Client: Which surface of the target does this minibinder cover?

Consultant: It covers a short helix, its flanking loops and part of the neighboring strands on the KH domain of Mask, the Drosophila melanogaster ankyrin repeat and KH domain-containing protein.

Client: The target sequence is: MTCKKVQVPVNAISRVIGRGGSNINAIRATTGAHIEVEKQGKNQSERCITIKGLTDATKQAHMLI

The 81-residue starting binder is: MSLAELARELDSQFEELFDEAEAILDDPNISPRVRSLATRYLATVRAGRRILKRDVRLGERYNNTAFDMAEAVLNRIEAEQ

This is the structural model for those sequences.
Amino acid sequence: MTCKKVQVPVNAISRVIGRGGSNINAIRATTGAHIEVEKQGKNQSERCITIKGLTDATKQAHMLI
Amino acid sequence: MSLAELARELDSQFEELFDEAEAILDDPNISPRVRSLATRYLATVRAGRRILKRDVRLGERYNNTAFDMAEAVLNRIEAEQ
Repeated sequence: MTCKKVQVPVNAISRVIGRGGSNINAIRATTGAHIEVEKQGKNQSERCITIKGLTDATKQAHMLI
Repeated sequence: MSLAELARELDSQFEELFDEAEAILDDPNISPRVRSLATRYLATVRAGRRILKRDVRLGERYNNTAFDMAEAVLNRIEAEQ
């Protein structure tokens, strides 16, 4: 079980989530990884996404984001 | 998924879209066109969250529109780079 933290530009979050969660849920379903968009403080240009799961699952989820 | 679960998911998504829209608007260097688009995007997100409290299906339609508006804002930003 591994945990990866990925930084994405804050103005990319809508694309990561996708309409109705369609993109992020497709990544969850395809990889089996657990994916959370972390809360962040103001004045940050990036959001942290935490990916947990088996090593192959987290690697694949990171690539798909 | 129950209607209650859908509402919670939509609200969580609206929260993320709100944060994105605010981050865009907080940048003083965005063009007037980007500012106009992002202002409308934010307004739609705020309205969708209010509507979601009383009508989950209508809130879902606002959520769909908000994602479309987000894409338009981001496409415009990229076109200006």

How do they meet?

Consultant: The binder's first and third helices lie across target residues Val10 to Gly20, with acidic side chains facing the target's Arg15, Arg19 and Arg47. All structures and binding changes here are computed predictions, not observations.

Client: The first round changes binder Asn64 to Thr and Ala70 to Glu, in the third helix. Asn64 rests against target Arg19, and Ala70 grazes target Ser14. What happens?

Consultant: Predicted binding is much weaker. No reliable bound arrangement emerges, and the effects of the two substitutions cannot be separated.

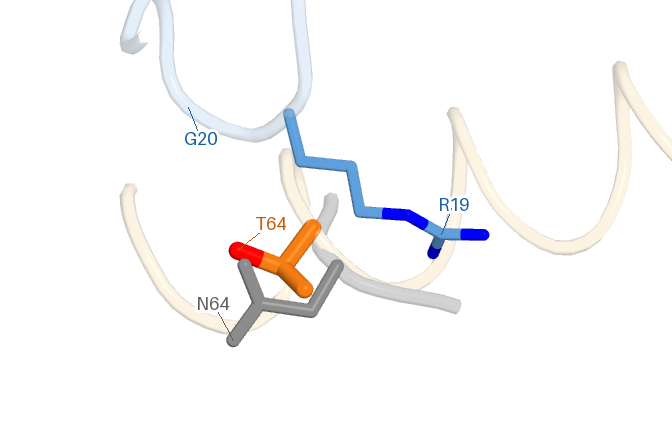
Binder Asn64 to Thr near target Arg19 and Gly20, with the old side chain gray, the new one orange and target residues blue. The close-ups each come from a single predicted structure, whose polar contacts are dashed; a bond that most other predictions lack is treated as absent in the text.

Client: Back on the starting design, what about Ala70 to Leu alone, beside target Ser14?

Consultant: That brings a large predicted loss, again without a dependable placement. Leucine may need more room than this spot offers.

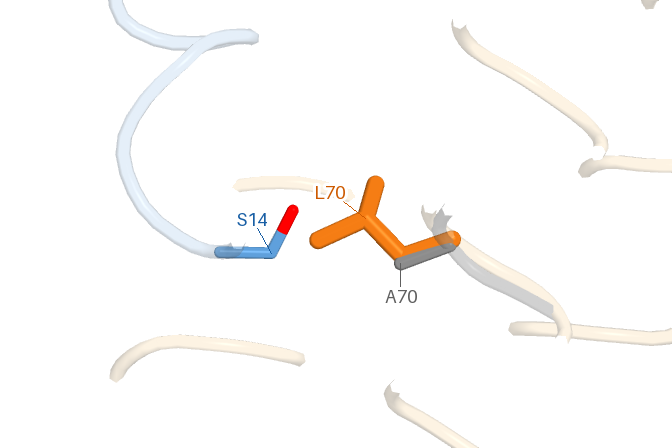
Binder Ala70 to Leu near target Ser14, overlaid on the earlier design's pose.

Client: Next is Glu20 to Lys, in the first helix. The glutamate touches target Asn11 and hydrogen-bonds to the target's Ile13 and Ser14 backbone and Ser14 side chain.

Consultant: It is predicted to impair binding severely, and the binder's position becomes uncertain. Backbone amides at the start of a helix welcome a negative charge, so lysine is probably a poor match.

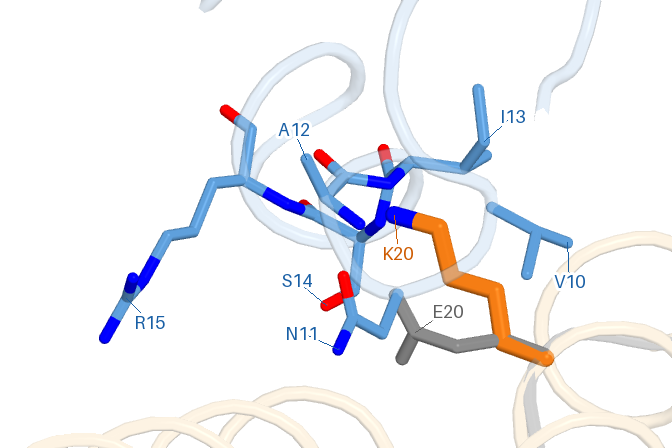
Binder Glu20 to Lys near target Val10 through Arg15, overlaid on the earlier design's pose.

Client: And Ile77 to Arg? This third-helix isoleucine has no consistent contact with the target.

Consultant: Predicted binding is much stronger, making this the best design so far. Arg77 hydrogen-bonds to the backbone of target Asn11, apparently reaching a polar partner that isoleucine cannot use. Binder Glu20 also gains contact with target Val10 and Ala12, including a hydrogen bond to the Ala12 backbone, while binder Leu74 leaves target Asn11.

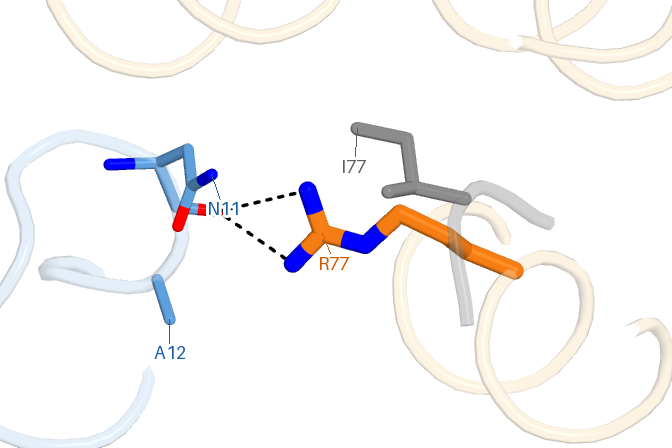
Binder Ile77 to Arg beside target Asn11 and Ala12.

Client: With Arg77 kept, the next round makes Asp68 to Asn and Leu74 to Ile. Asp68 forms a salt bridge with target Arg19, and Leu74 lies against target Ala12 and Arg15.

Consultant: The pair gives a predicted loss. Ile74 keeps those neighbors and binder Arg77 adds contact with target Asn11, but Asn68 only brushes target Arg19. The missing salt bridge is a plausible cause, though neither substitution is isolated.

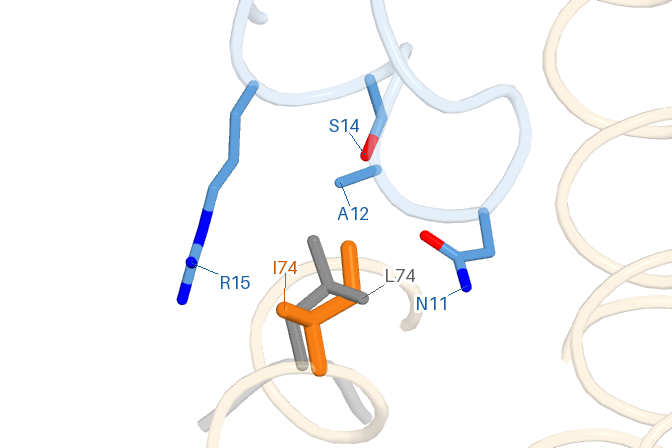
Binder Leu74 to Ile among target Asn11, Ala12, Ser14 and Arg15.

Client: What about Glu16 to Tyr, in the first helix? The glutamate touches target Ile17 and pairs with target Arg47.

Consultant: Predicted binding is essentially unchanged, so the substitution is not kept. Tyrosine meets target Ile13, Ile17, Val37 and Lys39 and hydrogen-bonds to the Val37 backbone. These additions may just offset the lost salt bridge.

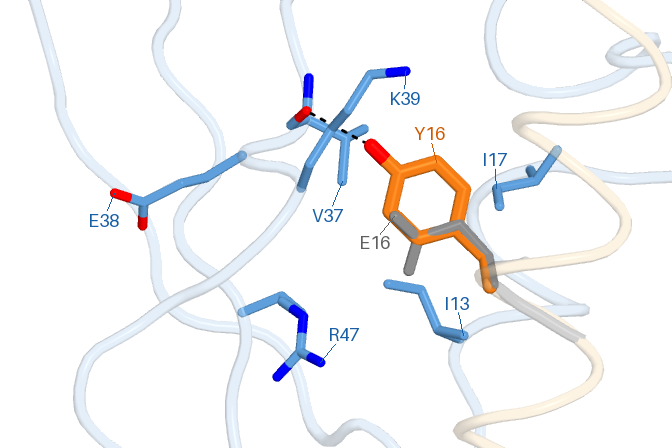
Binder Glu16 to Tyr with target Ile13, Ile17, Val37, Lys39 and Arg47.

Client: How does Leu17 to Ile fare? That binder leucine sits against target Ser14.

Consultant: Predicted binding is weaker. Isoleucine touches the same serine, so the contacts do not explain the difference.

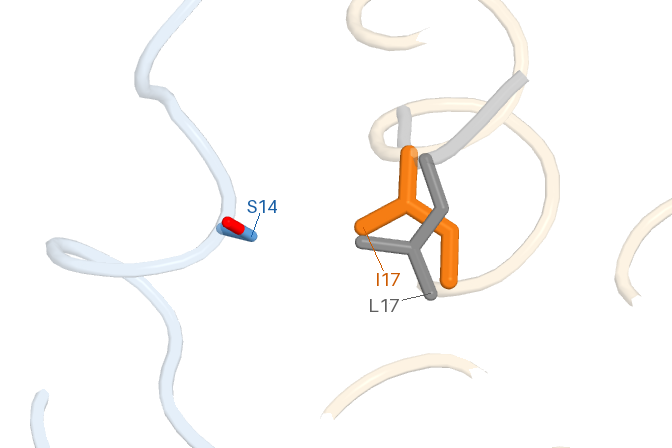
Binder Leu17 to Ile beside target Ser14.

Client: Now come Gln13 to Trp and Glu16 to Ile together. Gln13 touches target Ile17 and Gly20, hydrogen-bonding to the glycine's backbone, while Glu16 meets target Ile17 and Arg47.

Consultant: They are predicted to improve binding, and both join Arg77 in the best design so far. Trp13 covers target Ile17, Gly20 and Gly21, and Ile16 nestles against target Ile13, Ile17, Val37 and Arg47. Binder Glu15 picks up a salt bridge to that arginine. Covering this largely nonpolar patch probably helps, but the credit belongs to the pair.

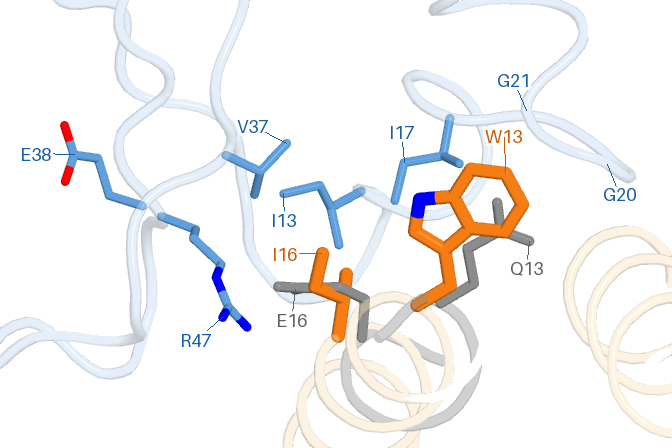
Binder Gln13 to Trp and Glu16 to Ile with target Ile13, Ile17, Gly20, Gly21, Val37 and Arg47.

Client: From that design, what does Ile16 to Tyr do, where isoleucine meets target Ile13, Ile17, Val37 and Arg47?

Consultant: It produces a predicted loss. Tyrosine reaches target Lys39 and hydrogen-bonds to the Val37 backbone, but gives up target Ile13 and Arg47, and binder Glu15 loses its salt bridge. Tyrosine earlier only matched glutamate, so compact isoleucine seems the better fit.

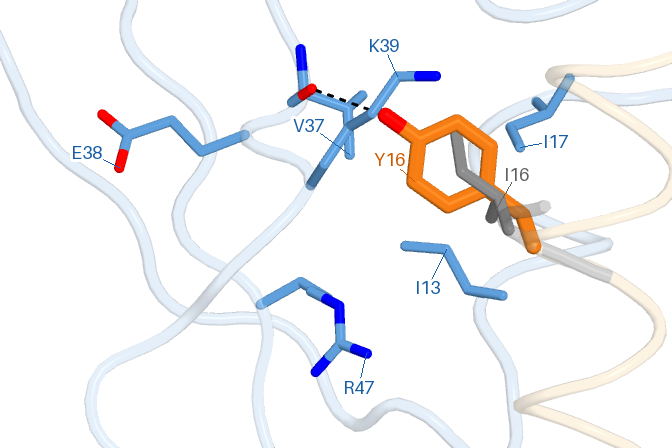
Binder Ile16 to Tyr with target Ile13, Ile17, Val37, Lys39 and Arg47.

Client: The next round pairs Glu20 to Val with Ala70 to Val. Glu20 hydrogen-bonds along target Ala12 to Ser14, and Ala70 skims that serine.

Consultant: Predicted binding is weaker. Val20 only grazes target Val10 and Ile13, and Val70 hardly meets target Ser14. Other contacts shift too, with binder Glu15 and Ile16 leaving target Arg47. Valine cannot replace the glutamate's hydrogen bonds, a likely cost, although either substitution could contribute.

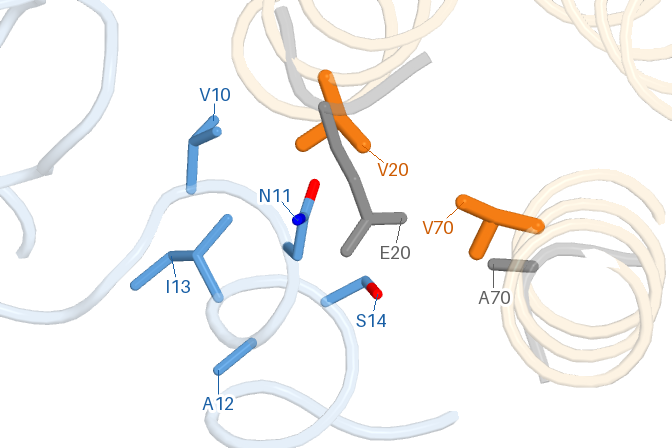
Binder Glu20 to Val and Ala70 to Val near target Val10 through Ser14.

Client: What of Ile16 to Phe with Ala70 to Pro? Ile16 occupies the patch around target Ile17 and Val37, and Ala70 borders target Ser14.

Consultant: The predicted loss is large, with no trustworthy bound structure. Proline may disrupt the third helix and phenylalanine may crowd the patch, but this round cannot distinguish them.

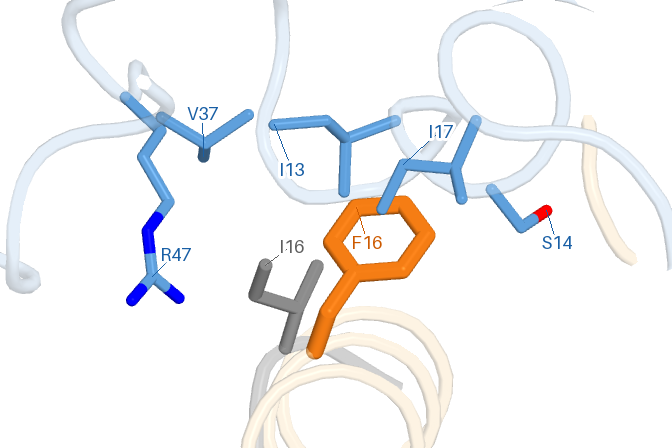
Binder Ile16 to Phe near target Ile13, Ile17, Val37 and Arg47, overlaid on the earlier design's pose.

Client: Ala70 to Leu comes up again beside target Ser14, now with Trp13, Ile16 and Arg77 present. What is the result?

Consultant: It is predicted to impair binding greatly. Leucine makes only marginal contact with the serine, while binder Leu17 loses target Ser14 and binder Glu20 loses target Ala12. A salt bridge appears between binder Glu9 and target Arg28, suggesting that the bulk shifts the binder.

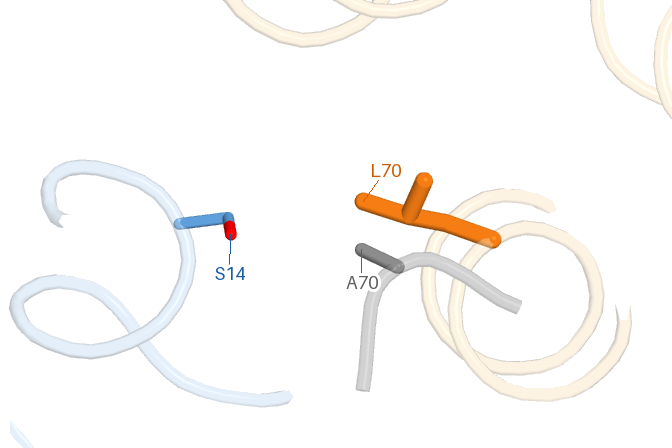
Binder Ala70 to Leu beside target Ser14.

Client: And Ala70 to Thr, at the same glancing contact?

Consultant: Predicted binding is far weaker. Threonine scarcely engages target Ser14, and binder Leu17 loses that contact. Binder Glu15 loses its salt bridge, and Glu20 its hydrogen bond to target Ala12. Even modest branching seems to disturb the fit.

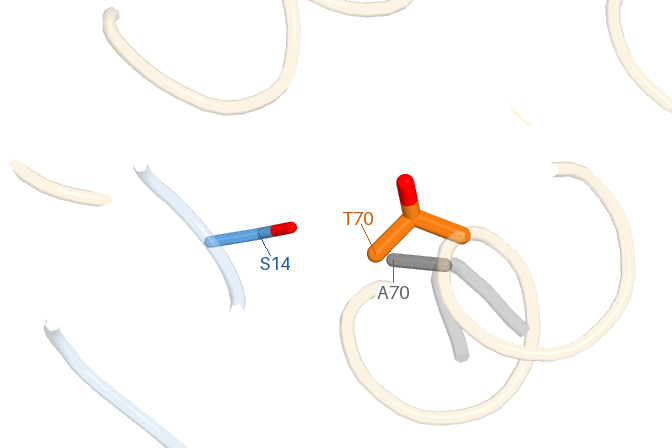
Binder Ala70 to Thr beside target Ser14.

Client: What follows from Asn64 to Trp, where asparagine leans on target Arg19?

Consultant: A large predicted loss follows. Tryptophan only brushes that arginine, and the bridge from binder Glu15 to target Arg47 disappears. The ring may be too big to settle where asparagine sits.

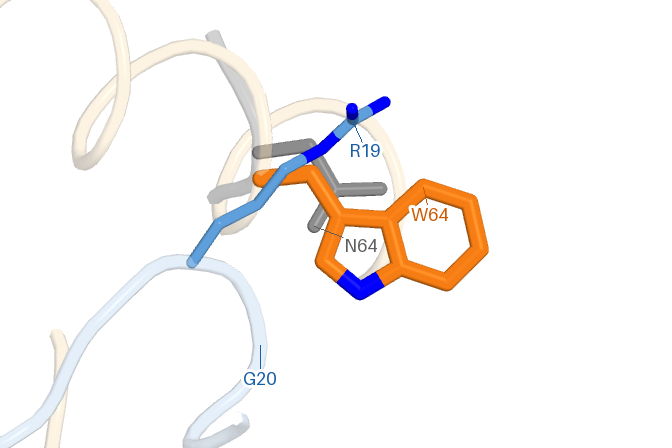
Binder Asn64 to Trp near target Arg19 and Gly20.

Client: How about Ala70 to Ser, replacing the methyl group that grazes target Ser14?

Consultant: Predicted binding is weaker, although Ser70 hydrogen-bonds to that serine. Binder Glu20 loses its contact with target Val10 and its bond to target Ala12, and binder Ile16 leaves target Arg47. The new bond apparently fails to repay the disturbance from a slightly larger side chain.

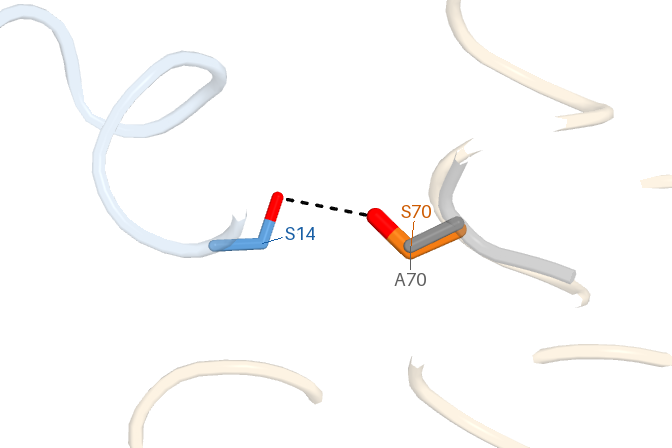
Binder Ala70 to Ser beside target Ser14.

Client: Next is Phe67 to Ile, in the third helix. The ring lies across target Ser14, Ile17, Gly18 and Arg19.

Consultant: That is predicted to impair binding sharply. Isoleucine keeps the same neighbors, but binder Ala23 loses target Val10 and Asn11, and binder Glu15 loses target Arg47. New polar links to target Gly20 and Arg28 do not compensate. A flat ring probably covers the backbone around target Gly18 better.

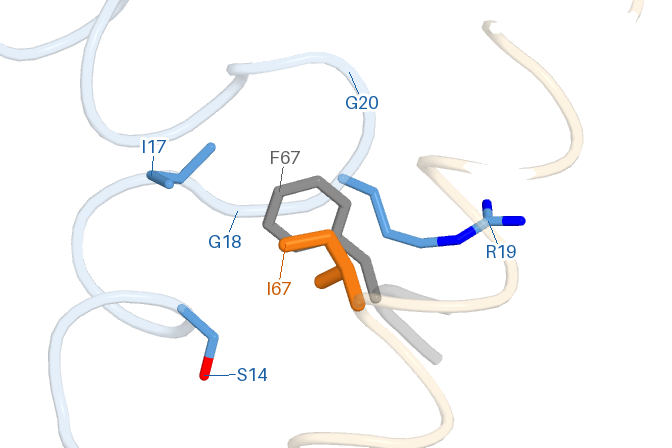
Binder Phe67 to Ile with target Ser14 and Ile17 through Gly20.

Client: What about Phe67 to Tyr with Leu74 to Gly? Phe67 covers that same stretch, and Leu74 touches target Ala12 and Arg15.

Consultant: Predicted binding is much weaker. Tyr67 retains the ring's contacts, but Gly74 hardly reaches target Arg15, and binder Glu71 loses its salt bridge there. Glycine may loosen the helix, or the tyrosine hydroxyl may fit poorly; their effects are not separated.

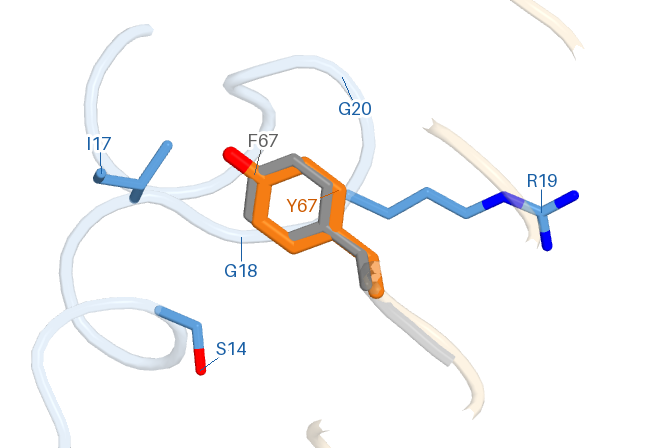
Binder Phe67 to Tyr with target Ser14 and Ile17 through Gly20.

Client: Which design is best overall?

Consultant: It is the one carrying Gln13 to Trp, Glu16 to Ile and Ile77 to Arg, with a confidently modelled interface and a large predicted gain over the start. Its sequence is: MSLAELARELDSWFEILFDEAEAILDDPNISPRVRSLATRYLATVRAGRRILKRDVRLGERYNNTAFDMAEAVLNRREAEQ

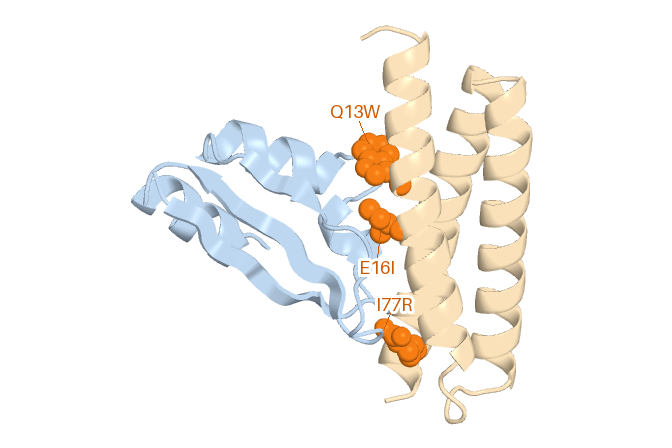
The whole final complex, with the target pale blue, the binder pale orange and side chains that differ from the start as orange spheres.

Client: So what does this target want from a binder?

Consultant: On the binder's first helix, the predictions favor Glu20 hydrogen-bonding to the backbone of target Ala12 to Ser14, and Leu17 against that serine. They also favor Trp13 and Ile16 together over the nonpolar patch around target Ile17, with the binder's acidic Glu15 and Asp19 pairing with target Arg47.

On the third helix, they favor Arg77 reaching the backbone of target Asn11, the clearest single predicted gain, along with an aromatic Phe67 and a tiny Ala70. The preferred design also keeps Asn64 and Asp68 beside target Arg19, and surrounds target Arg15 with acidic Glu71 and Glu78, polar Asn75 and nonpolar Leu74.

The predictions argue against anything larger than alanine at binder position 70, losing the acid at 20, tryptophan at 64, and isoleucine at 17 or 67. An extra hydrogen bond does not guarantee a predicted gain, so judge each substitution by what happens across the whole interface.